# Mutating a nanobody against methionine–tRNA ligase

The target is methionine–tRNA ligase: MDYITIDEFSKVKLVVGKVIDVQDHPNADRLYILKVDLGNEVRQIVSGIKQWYKKEELLNKKIIIVYNLQPKNFRGVESQGMLLAAEDGNGNLSLLTVDRDIKEGSFVH

The starting nanobody, numbered sequentially along its chain: QLQLVESGGGLVQAGGSMRLSCAASRNIASYVTGWHRQAPGKQRELVAKIQVSGTSYADSVKGRFTISRDNTKNTVYLQMNSLKVEDTAVYYCAAESAIMLTEYWGQGTQVTVSS

Backbone model:
């Protein structure tokens, strides 16, 4: 097992965001384009969770995103972060969220 | 890292059958996986794709090819029936993670269909 230090972990900035819009990706049938409200800004995030989540389940959902991930273009659409999910190895996927109500933009440690 | 290793290619007579296997180094049940092929002088094309939600096929292979998956063996298969000379190509296995959207490719396996 390769350990990391607390300083290494601290380089990853995680924040709570709220999904305020969900659109189908125009060039990839498995992708959504999410608009995620962080309180002081809105981020566009491309994600491949369409197989597990319908649009209506995602609207107003609070999720955890990697805030300082280098932006990347996916099939012509820029993604400004990445959401976090758990996978069980049986084809199930579950988004990480917050257990109790907390504002968008809250830091995650 | 995810490693993908194809096997099962070779020489086959037109009208014959062949099964390709793609062994993954770890679980890929949530990945979008598929087979692509590249014939000499042509661009690589998607042949078949399997996801949690189902399968899809290129028009040129519908009814002849079947993609399947055994998650307990981390293996994806392509059953190719009624092979044609036009199916001659290098076949590549590919997998893409749902969250990181990272694409992984195998080295490919040659399929040659002789008349």

All structures and binding effects described here are computed predictions, not measurements.

## A98T

Ala98, in the binder's CDR3, rests against target Trp52 and forms a backbone-to-backbone hydrogen bond with target Gly48. How is predicted binding affected by A98T?

Negatively. Threonine keeps these interactions and adds packing against target Gly48 and Leu93, while binder Glu96 gains a salt bridge to target Arg75. The contacts do not explain the decline, though a β-branched residue may suit this backbone poorly. The starting design remains the parent sequence, the best so far and the basis for the next step.

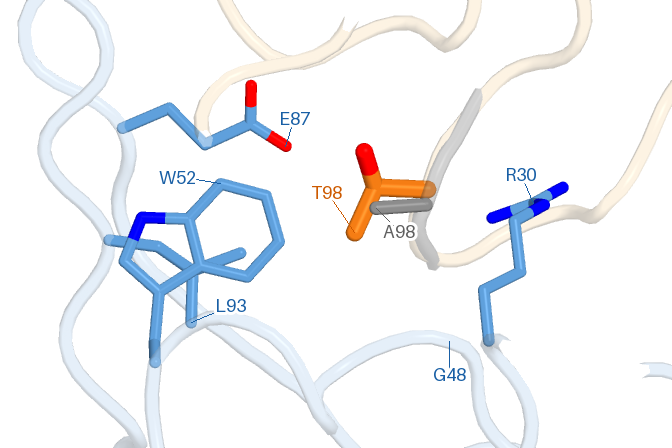
A98T beside target Gly48, Trp52 and Leu93, with the old side chain gray, the new one orange and target residues blue. Each close-up shows one of several predicted models, with close polar atoms joined by dashes; the text follows the consensus of the predictions, so the two can differ.

## V32Q/S53H/A98Q

In the binder, CDR1's Val32 touches target Arg30, CDR2's Ser53 hydrogen-bonds to target Gln51, and Ala98 meets target Gly48 and Trp52. How does V32Q/S53H/A98Q change affinity?

The prediction leaves it about unchanged. Binder Gln32 only grazes target Arg30, His53 still bonds to target Gln51, and Gln98 keeps alanine's partners. Binder Lys49 loses its salt bridge to target Asp29. Gains and losses may cancel, and the parent sequence stays.

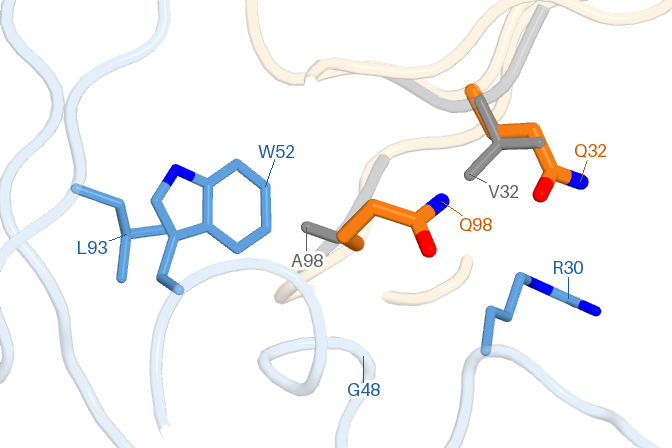
A98Q and V32Q with target Arg30, Gly48, Trp52 and Leu93.

## V52N

Val52, in the binder's CDR2, lies against target Trp52. Does V52N make the association less stable?

Yes, the modelled association becomes less stable. Asparagine contacts target Gln51 instead, and that residue loses its packing with binder Gln51 and its hydrogen bond to the backbone of binder Ser53. A polar amide is probably a poorer partner than valine for the tryptophan ring. The mutation is dropped.

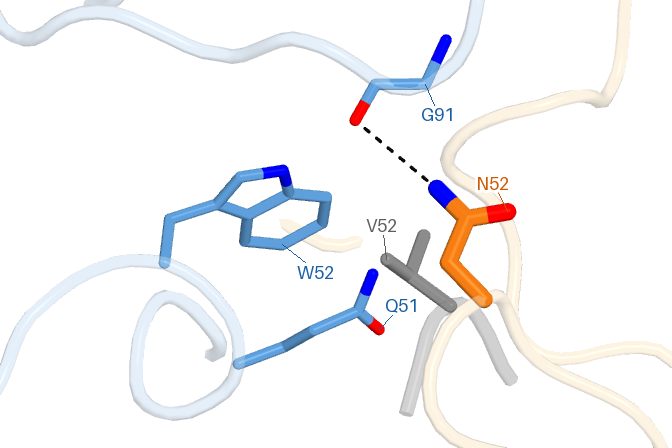
V52N with target Gln51, Trp52 and Gly91.

## A29K

Ala29, in the binder's CDR1, touches Asn90 in a target loop. Does the A29K variant retain, exceed or fall short of the parent sequence's binding?

It is predicted to fall short. Lysine meets target Gly91 instead, and binder Val52 loses contact with target Trp52. The long side chain may unsettle the neighboring loops, so alanine stays.

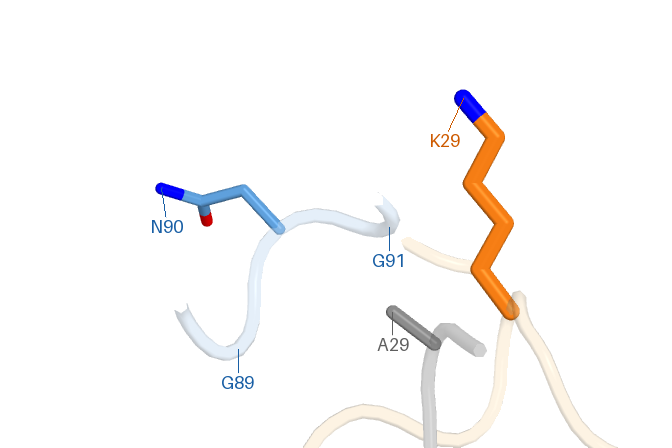
A29K with target Gly89, Asn90 and Gly91.

## S30T/V52L/S53G

Ser30, in the binder's CDR1, hydrogen-bonds to target Glu87 and, like binder Val52, touches target Trp52. Binder Ser53 bonds to target Gln51. Is S30T/V52L/S53G beneficial, detrimental or neutral?

Neutral, as computed. Binder Thr30 keeps serine's interactions and adds packing against target Glu87 and Gly91, and Leu52 still meets target Trp52. Binder Gly53 hardly reaches target Gln51, and binder Lys49 loses its salt bridge. Extra packing may offset the lost polar bonds. None of these mutations is kept.

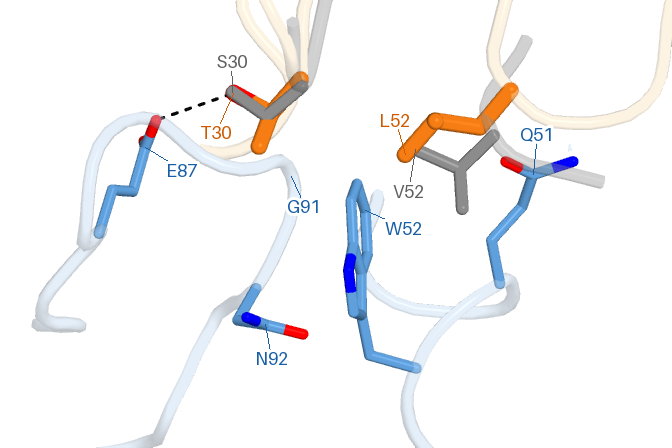
S30T and V52L with target Gln51, Trp52, Glu87 and Gly91.

## S30V

Binder Ser30 sits against target Trp52 and offers its hydroxyl to target Glu87. How is predicted binding affected by S30V?

It isn't, really. Valine gives up the hydrogen bond but fits against target Trp52, Glu87 and Gly91, and binder Lys49 loses its salt bridge. The hydroxyl seems replaceable by compact nonpolar contact. The parent sequence keeps serine.

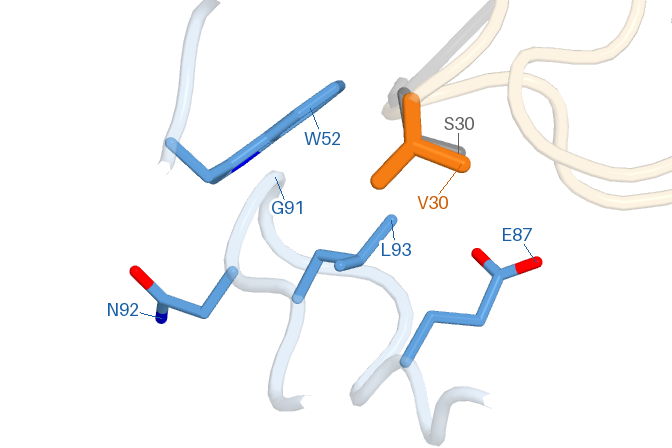
S30V with target Trp52, Glu87 and Gly91.

## I99F

Ile99, in the binder's CDR3, nestles among Met82, Leu83, Ala85 and Leu93 on the target's strands. How does I99F change affinity?

It is expected to lower it sharply. Phenylalanine keeps those neighbors and also reaches target Ile49 and Leu95, while binder Lys49 loses its salt bridge. The ring may be too large or rigid for this hydrophobic pocket, so touching more residues need not mean fitting better. Isoleucine stays.

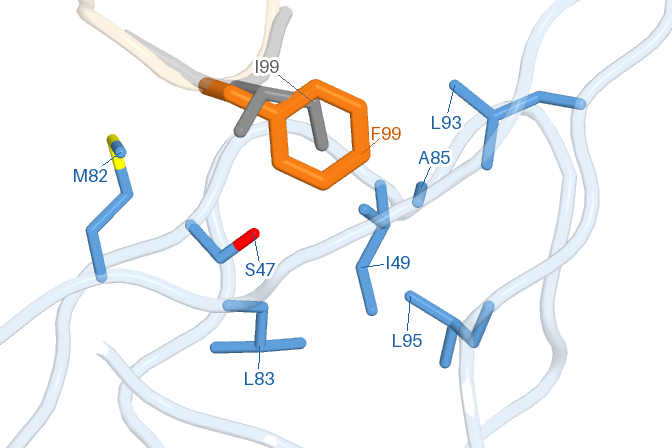
I99F with target Ile49, Met82, Leu83, Ala85, Leu93 and Leu95.

## N27Q/A98L/M100N

Asn27, in the binder's CDR1, touches target Gly89 and hydrogen-bonds to its backbone. In CDR3, Ala98 meets target Gly48 and Trp52, and Met100 lies against target Met82. Does N27Q/A98L/M100N make the association less stable?

Yes, predicted stability falls. Binder Gln27 and Asn100 keep the same neighbors, but the bond to target Gly89 disappears. Binder Leu98 extends to target Arg30, which loses contact with binder Val32, and binder Lys49 loses its salt bridge. These losses may contribute, but no single mutation can be blamed. All are dropped.

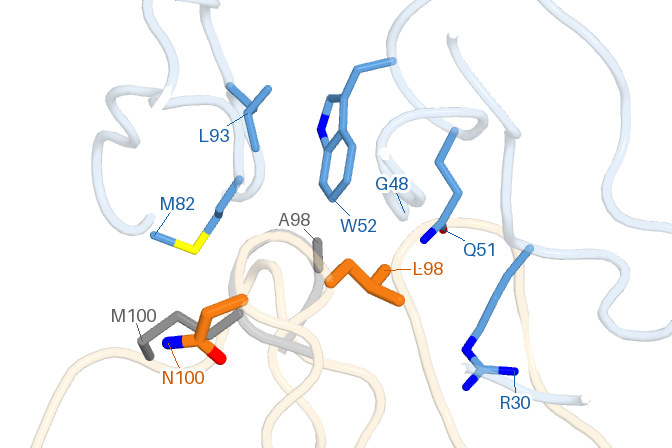
A98L and M100N with target Arg30, Gly48, Trp52 and Met82.

## L101F

Leu101, in the binder's CDR3, sits among target Leu31, Val46 and Phe74. Does the L101F variant retain, exceed or fall short of the parent sequence's binding?

It falls far short in the prediction. The ring still touches target Leu31 and Phe74 but trades Val46 for Ser47, and binder Lys49 loses its salt bridge. A flat ring probably cannot settle into this hollow as leucine does. Leucine stays.

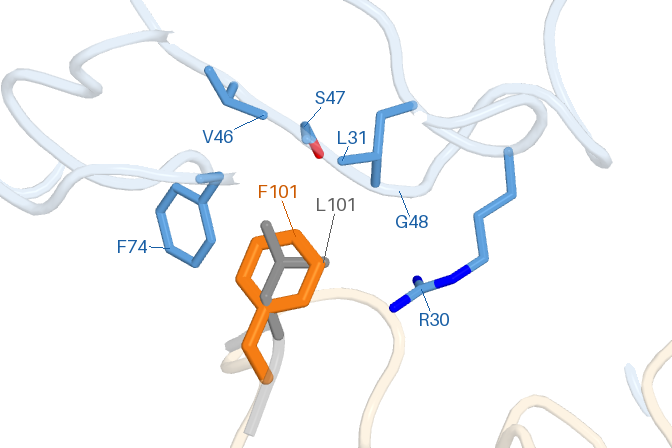
L101F with target Leu31, Val46, Ser47 and Phe74.

## A98P

Binder Ala98 touches target Trp52 and bonds through its backbone to target Gly48. Is A98P beneficial, detrimental or neutral?

Beneficial for predicted binding. Proline preserves these interactions and also presses against target Gly48. Threonine adds that contact without benefit, so the likelier reason is that proline's ring holds CDR3 in a shape suited to the site. A98P enters the parent sequence.

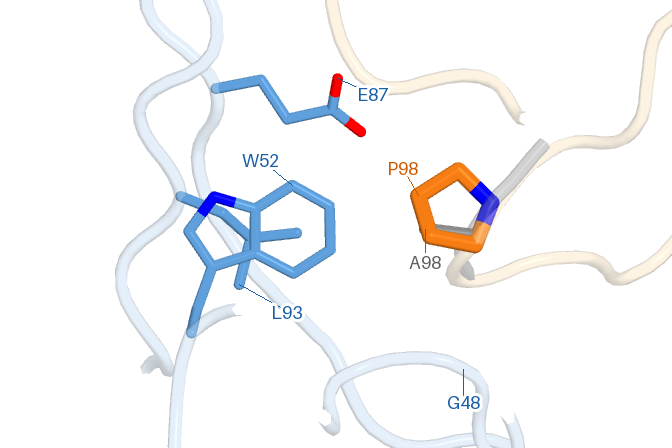
A98P with target Gly48, Trp52, Glu87 and Leu93.

## L101G

Binder Leu101 fills the space between target Leu31, Val46 and Phe74. How is modelled binding affected by L101G?

Negatively. The hydrophobic contacts vanish, and the backbones of binder Gly101 and Met100 form hydrogen bonds to target Lys72. These apparently cannot replace a well-fitted nonpolar side chain, and glycine may also loosen the loop. The mutation is dropped.

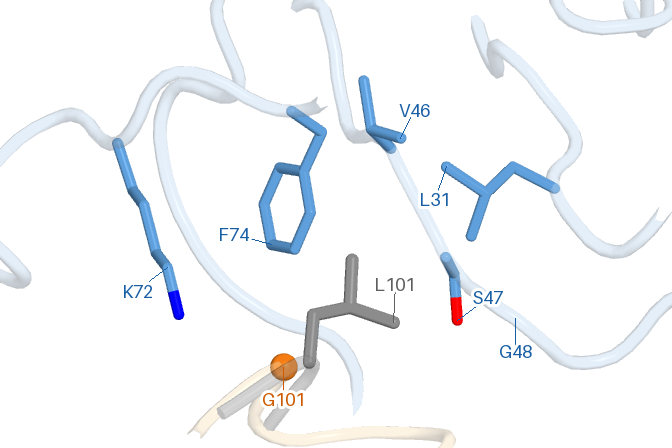
L101G with target Leu31, Val46, Lys72 and Phe74.

## G54D

Gly54, in the binder's CDR2, has no lasting contact with the target. How does G54D change affinity?

It is predicted to raise it. Aspartate forms a salt bridge with target Arg30 and a hydrogen bond with target Gln51. Binder Gln51 also bonds to that arginine. These gains seem to outweigh the costs: binder Val52 and Ser53 lose hydrogen bonds to target Gln51, and binder Lys49 now lies near the like-charged arginine. G54D joins A98P in the parent sequence.

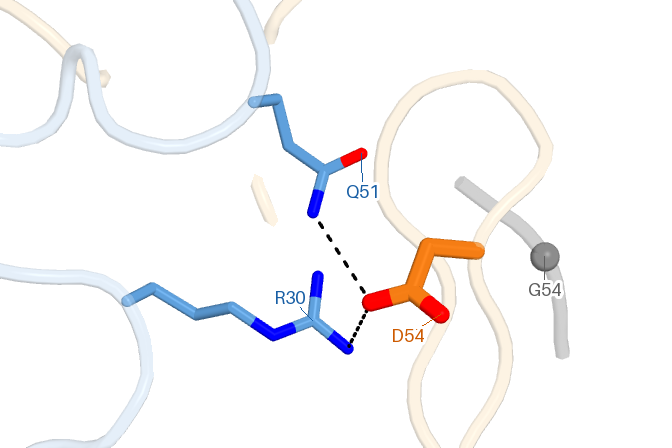
G54D with target Arg30 and Gln51.

## D54G/S56D/I99T

In the binder's CDR2, Asp54 engages target Arg30 and Gln51, and Ser56 grazes that arginine. Binder Ile99 contacts target Met82, Ala85 and Leu93. Does D54G/S56D/I99T make the association less stable?

Yes, much less stable in the prediction. Neither Gly54 nor Asp56 of the binder holds a steady contact, and Thr99 only skims the pocket, although binder Val52 and Ser53 regain their bonds to target Gln51. Losing both the salt bridge and the hydrophobic filling is the likely cause, but their shares cannot be separated. The parent sequence stands.

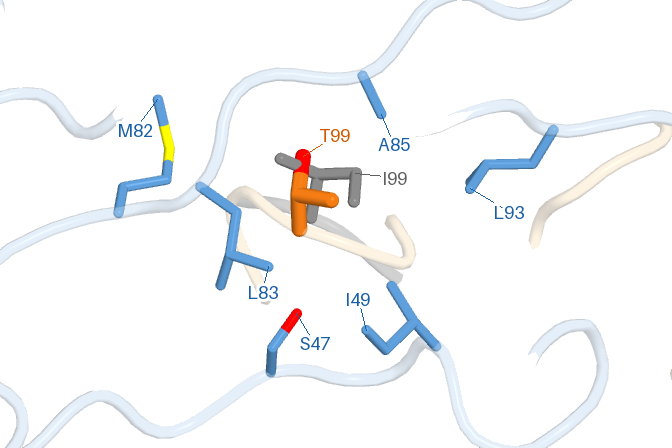
I99T with target Ser47, Ile49, Met82, Leu83, Ala85 and Leu93.

## S30Y

Binder Ser30 still touches target Trp52 and hydrogen-bonds to target Glu87. Does the S30Y variant retain, exceed or fall short of the parent sequence's binding?

Its computed binding falls short. Tyrosine touches both residues but loses the hydrogen bond. Valine loses that bond with no clear penalty, so bulk is the more plausible problem. Serine stays.

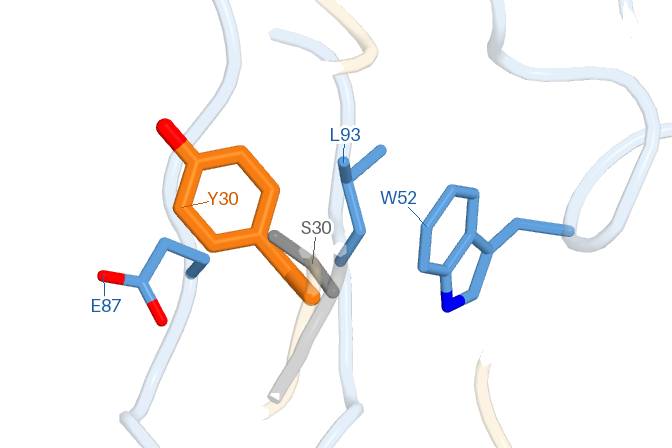
S30Y with target Trp52, Glu87 and Leu93.

## P98S

Binder Pro98 rests against target Gly48 and Trp52, with a backbone hydrogen bond to the glycine. Is P98S beneficial, detrimental or neutral?

Strongly detrimental to predicted binding. Serine keeps the backbone bond and the tryptophan contact but loses the packing against target Gly48, and binder Lys49 loses its salt bridge. A flexible, polar residue probably supplies neither proline's rigidity nor its nonpolar surface. Proline stays.

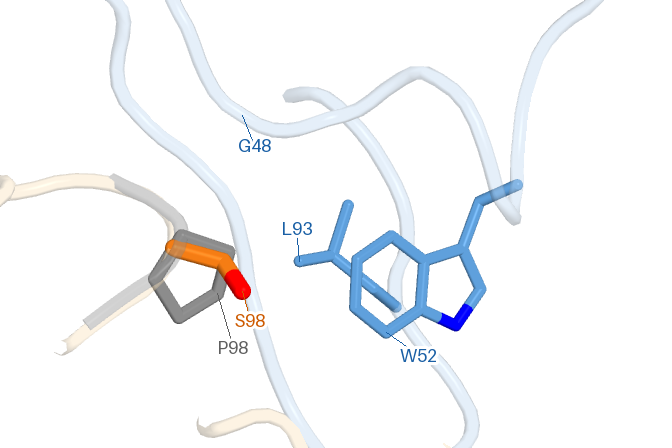
P98S with target Gly48, Trp52 and Leu93.

## P98A

Binder Pro98, lying against target Gly48 and Trp52, occupies a position that starts out as alanine. How is predicted binding affected by the reversal, P98A?

Negatively. Alanine keeps the backbone bond and the tryptophan contact, but packing against target Gly48 goes, as does the bond from binder Gln51 to target Arg30. Since alanine is also nonpolar, this supports a role for the ring itself. The parent sequence keeps proline.

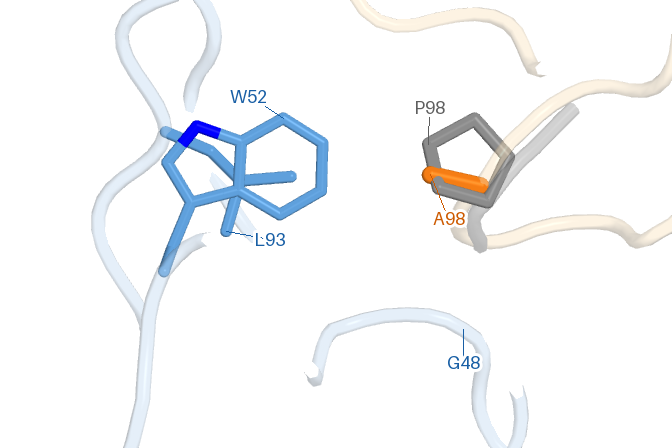
P98A with target Gly48, Trp52 and Leu93.

## A29V/V32L/S56D

Binder Ala29 touches target Asn90, while binder Val32 lies against target Arg30 and binder Ser56 just brushes it. How does A29V/V32L/S56D change affinity?

It is expected to raise it. Binder Val29 only skims the target's Gly89–Gly91 loop, Leu32 maintains contact with target Arg30, and binder Val52 gains contact with target Gly91. Binder Asp56 forms a salt bridge to the arginine, despite lying near the like-charged target Asp29.

That bridge is a plausible contributor, but no variant isolates it, and the same aspartate makes no steady contact in D54G/S56D/I99T. All three mutations enter the parent sequence.

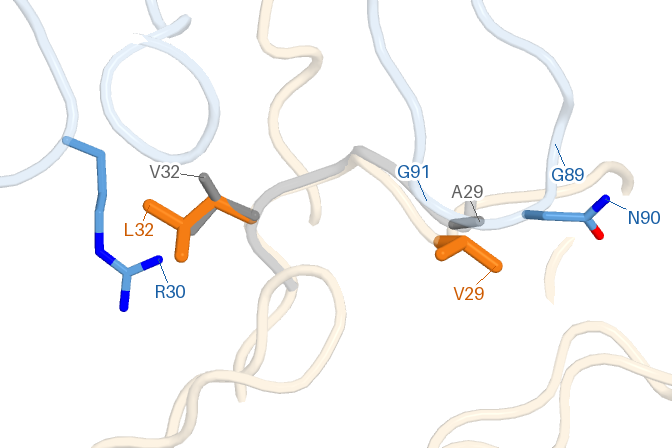
A29V and V32L with target Arg30, Gly89, Asn90 and Gly91.

## S30T

In the updated parent sequence, binder Ser30 keeps its contact with target Trp52 and its bond to target Glu87. Does S30T alone make the association less stable?

No, modelled stability is about the same. Threonine preserves these interactions and adds packing against target Glu87 and Gly91. There seems to be room for a methyl group but little reward for it, so serine stays.

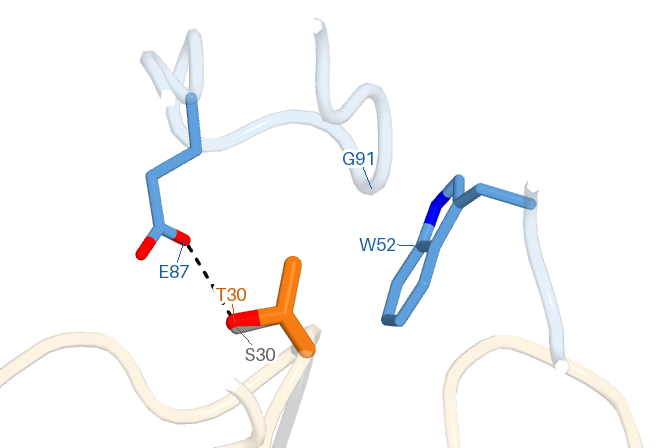
S30T with target Trp52, Glu87 and Gly91.

## E103Q

Glu103, in the binder's CDR3, makes only glancing contact with target Arg75. Does the E103Q variant retain, exceed or fall short of the parent sequence's binding?

It is predicted to retain it. Glutamine's contact is just as faint, suggesting that a charge without a close partner contributes little here. The mutation is not carried forward.

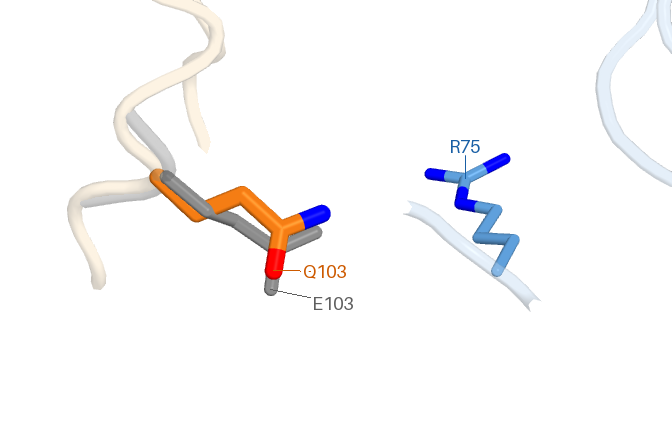
E103Q with target Arg75.

## What does this target want from a binder?

The best design overall carries A29V/V32L/G54D/S56D/A98P. It has a confidently modelled interface and is predicted to bind far better than the starting nanobody.

Its sequence is: QLQLVESGGGLVQAGGSMRLSCAASRNIVSYLTGWHRQAPGKQRELVAKIQVSDTDYADSVKGRFTISRDNTKNTVYLQMNSLKVEDTAVYYCAAESPIMLTEYWGQGTQVTVSS

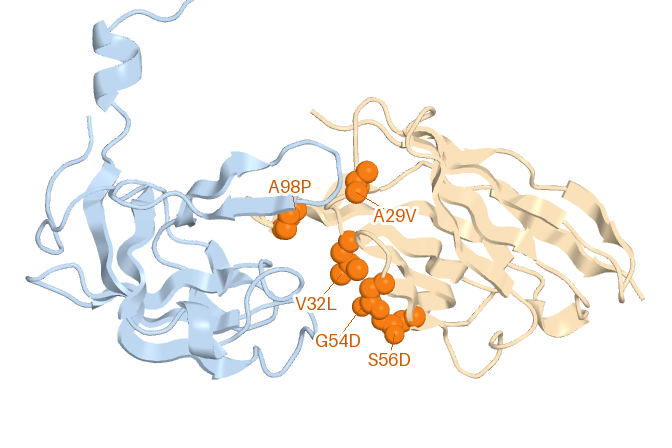
The whole final complex, with the target pale blue, the binder pale orange and side chains that differ from the start as orange spheres.

The predictions favor a CDR3 with closely fitted aliphatic side chains: Ile99 among target Met82, Leu83, Ala85 and Leu93, and Leu101 among target Leu31, Val46 and Phe74. At binder position 98 they favor proline, which probably steadies the backbone where it bonds to target Gly48.

Around target Arg30, they favor acidic residues in CDR2. Binder Asp54 helps on its own, while Asp56 and Leu32 are supported only as a group with Val29. Beside target Trp52, they favor a nonpolar residue at binder position 52 and a small one at position 30, where serine, threonine and valine fare alike. Binder Asn27 and Met100 keep their contacts with target Gly89 and Met82 in the best design, though neither is tested alone.

The predictions weigh most heavily against phenylalanine at binder position 99 or 101, serine at 98, and the combination that removes both Asp54 and Ile99. They also disfavor glycine at 101, threonine at 98, asparagine at 52, tyrosine at 30 and lysine at 29. On this surface, side-chain shape and well-placed charge appear to matter more than simply adding contacts.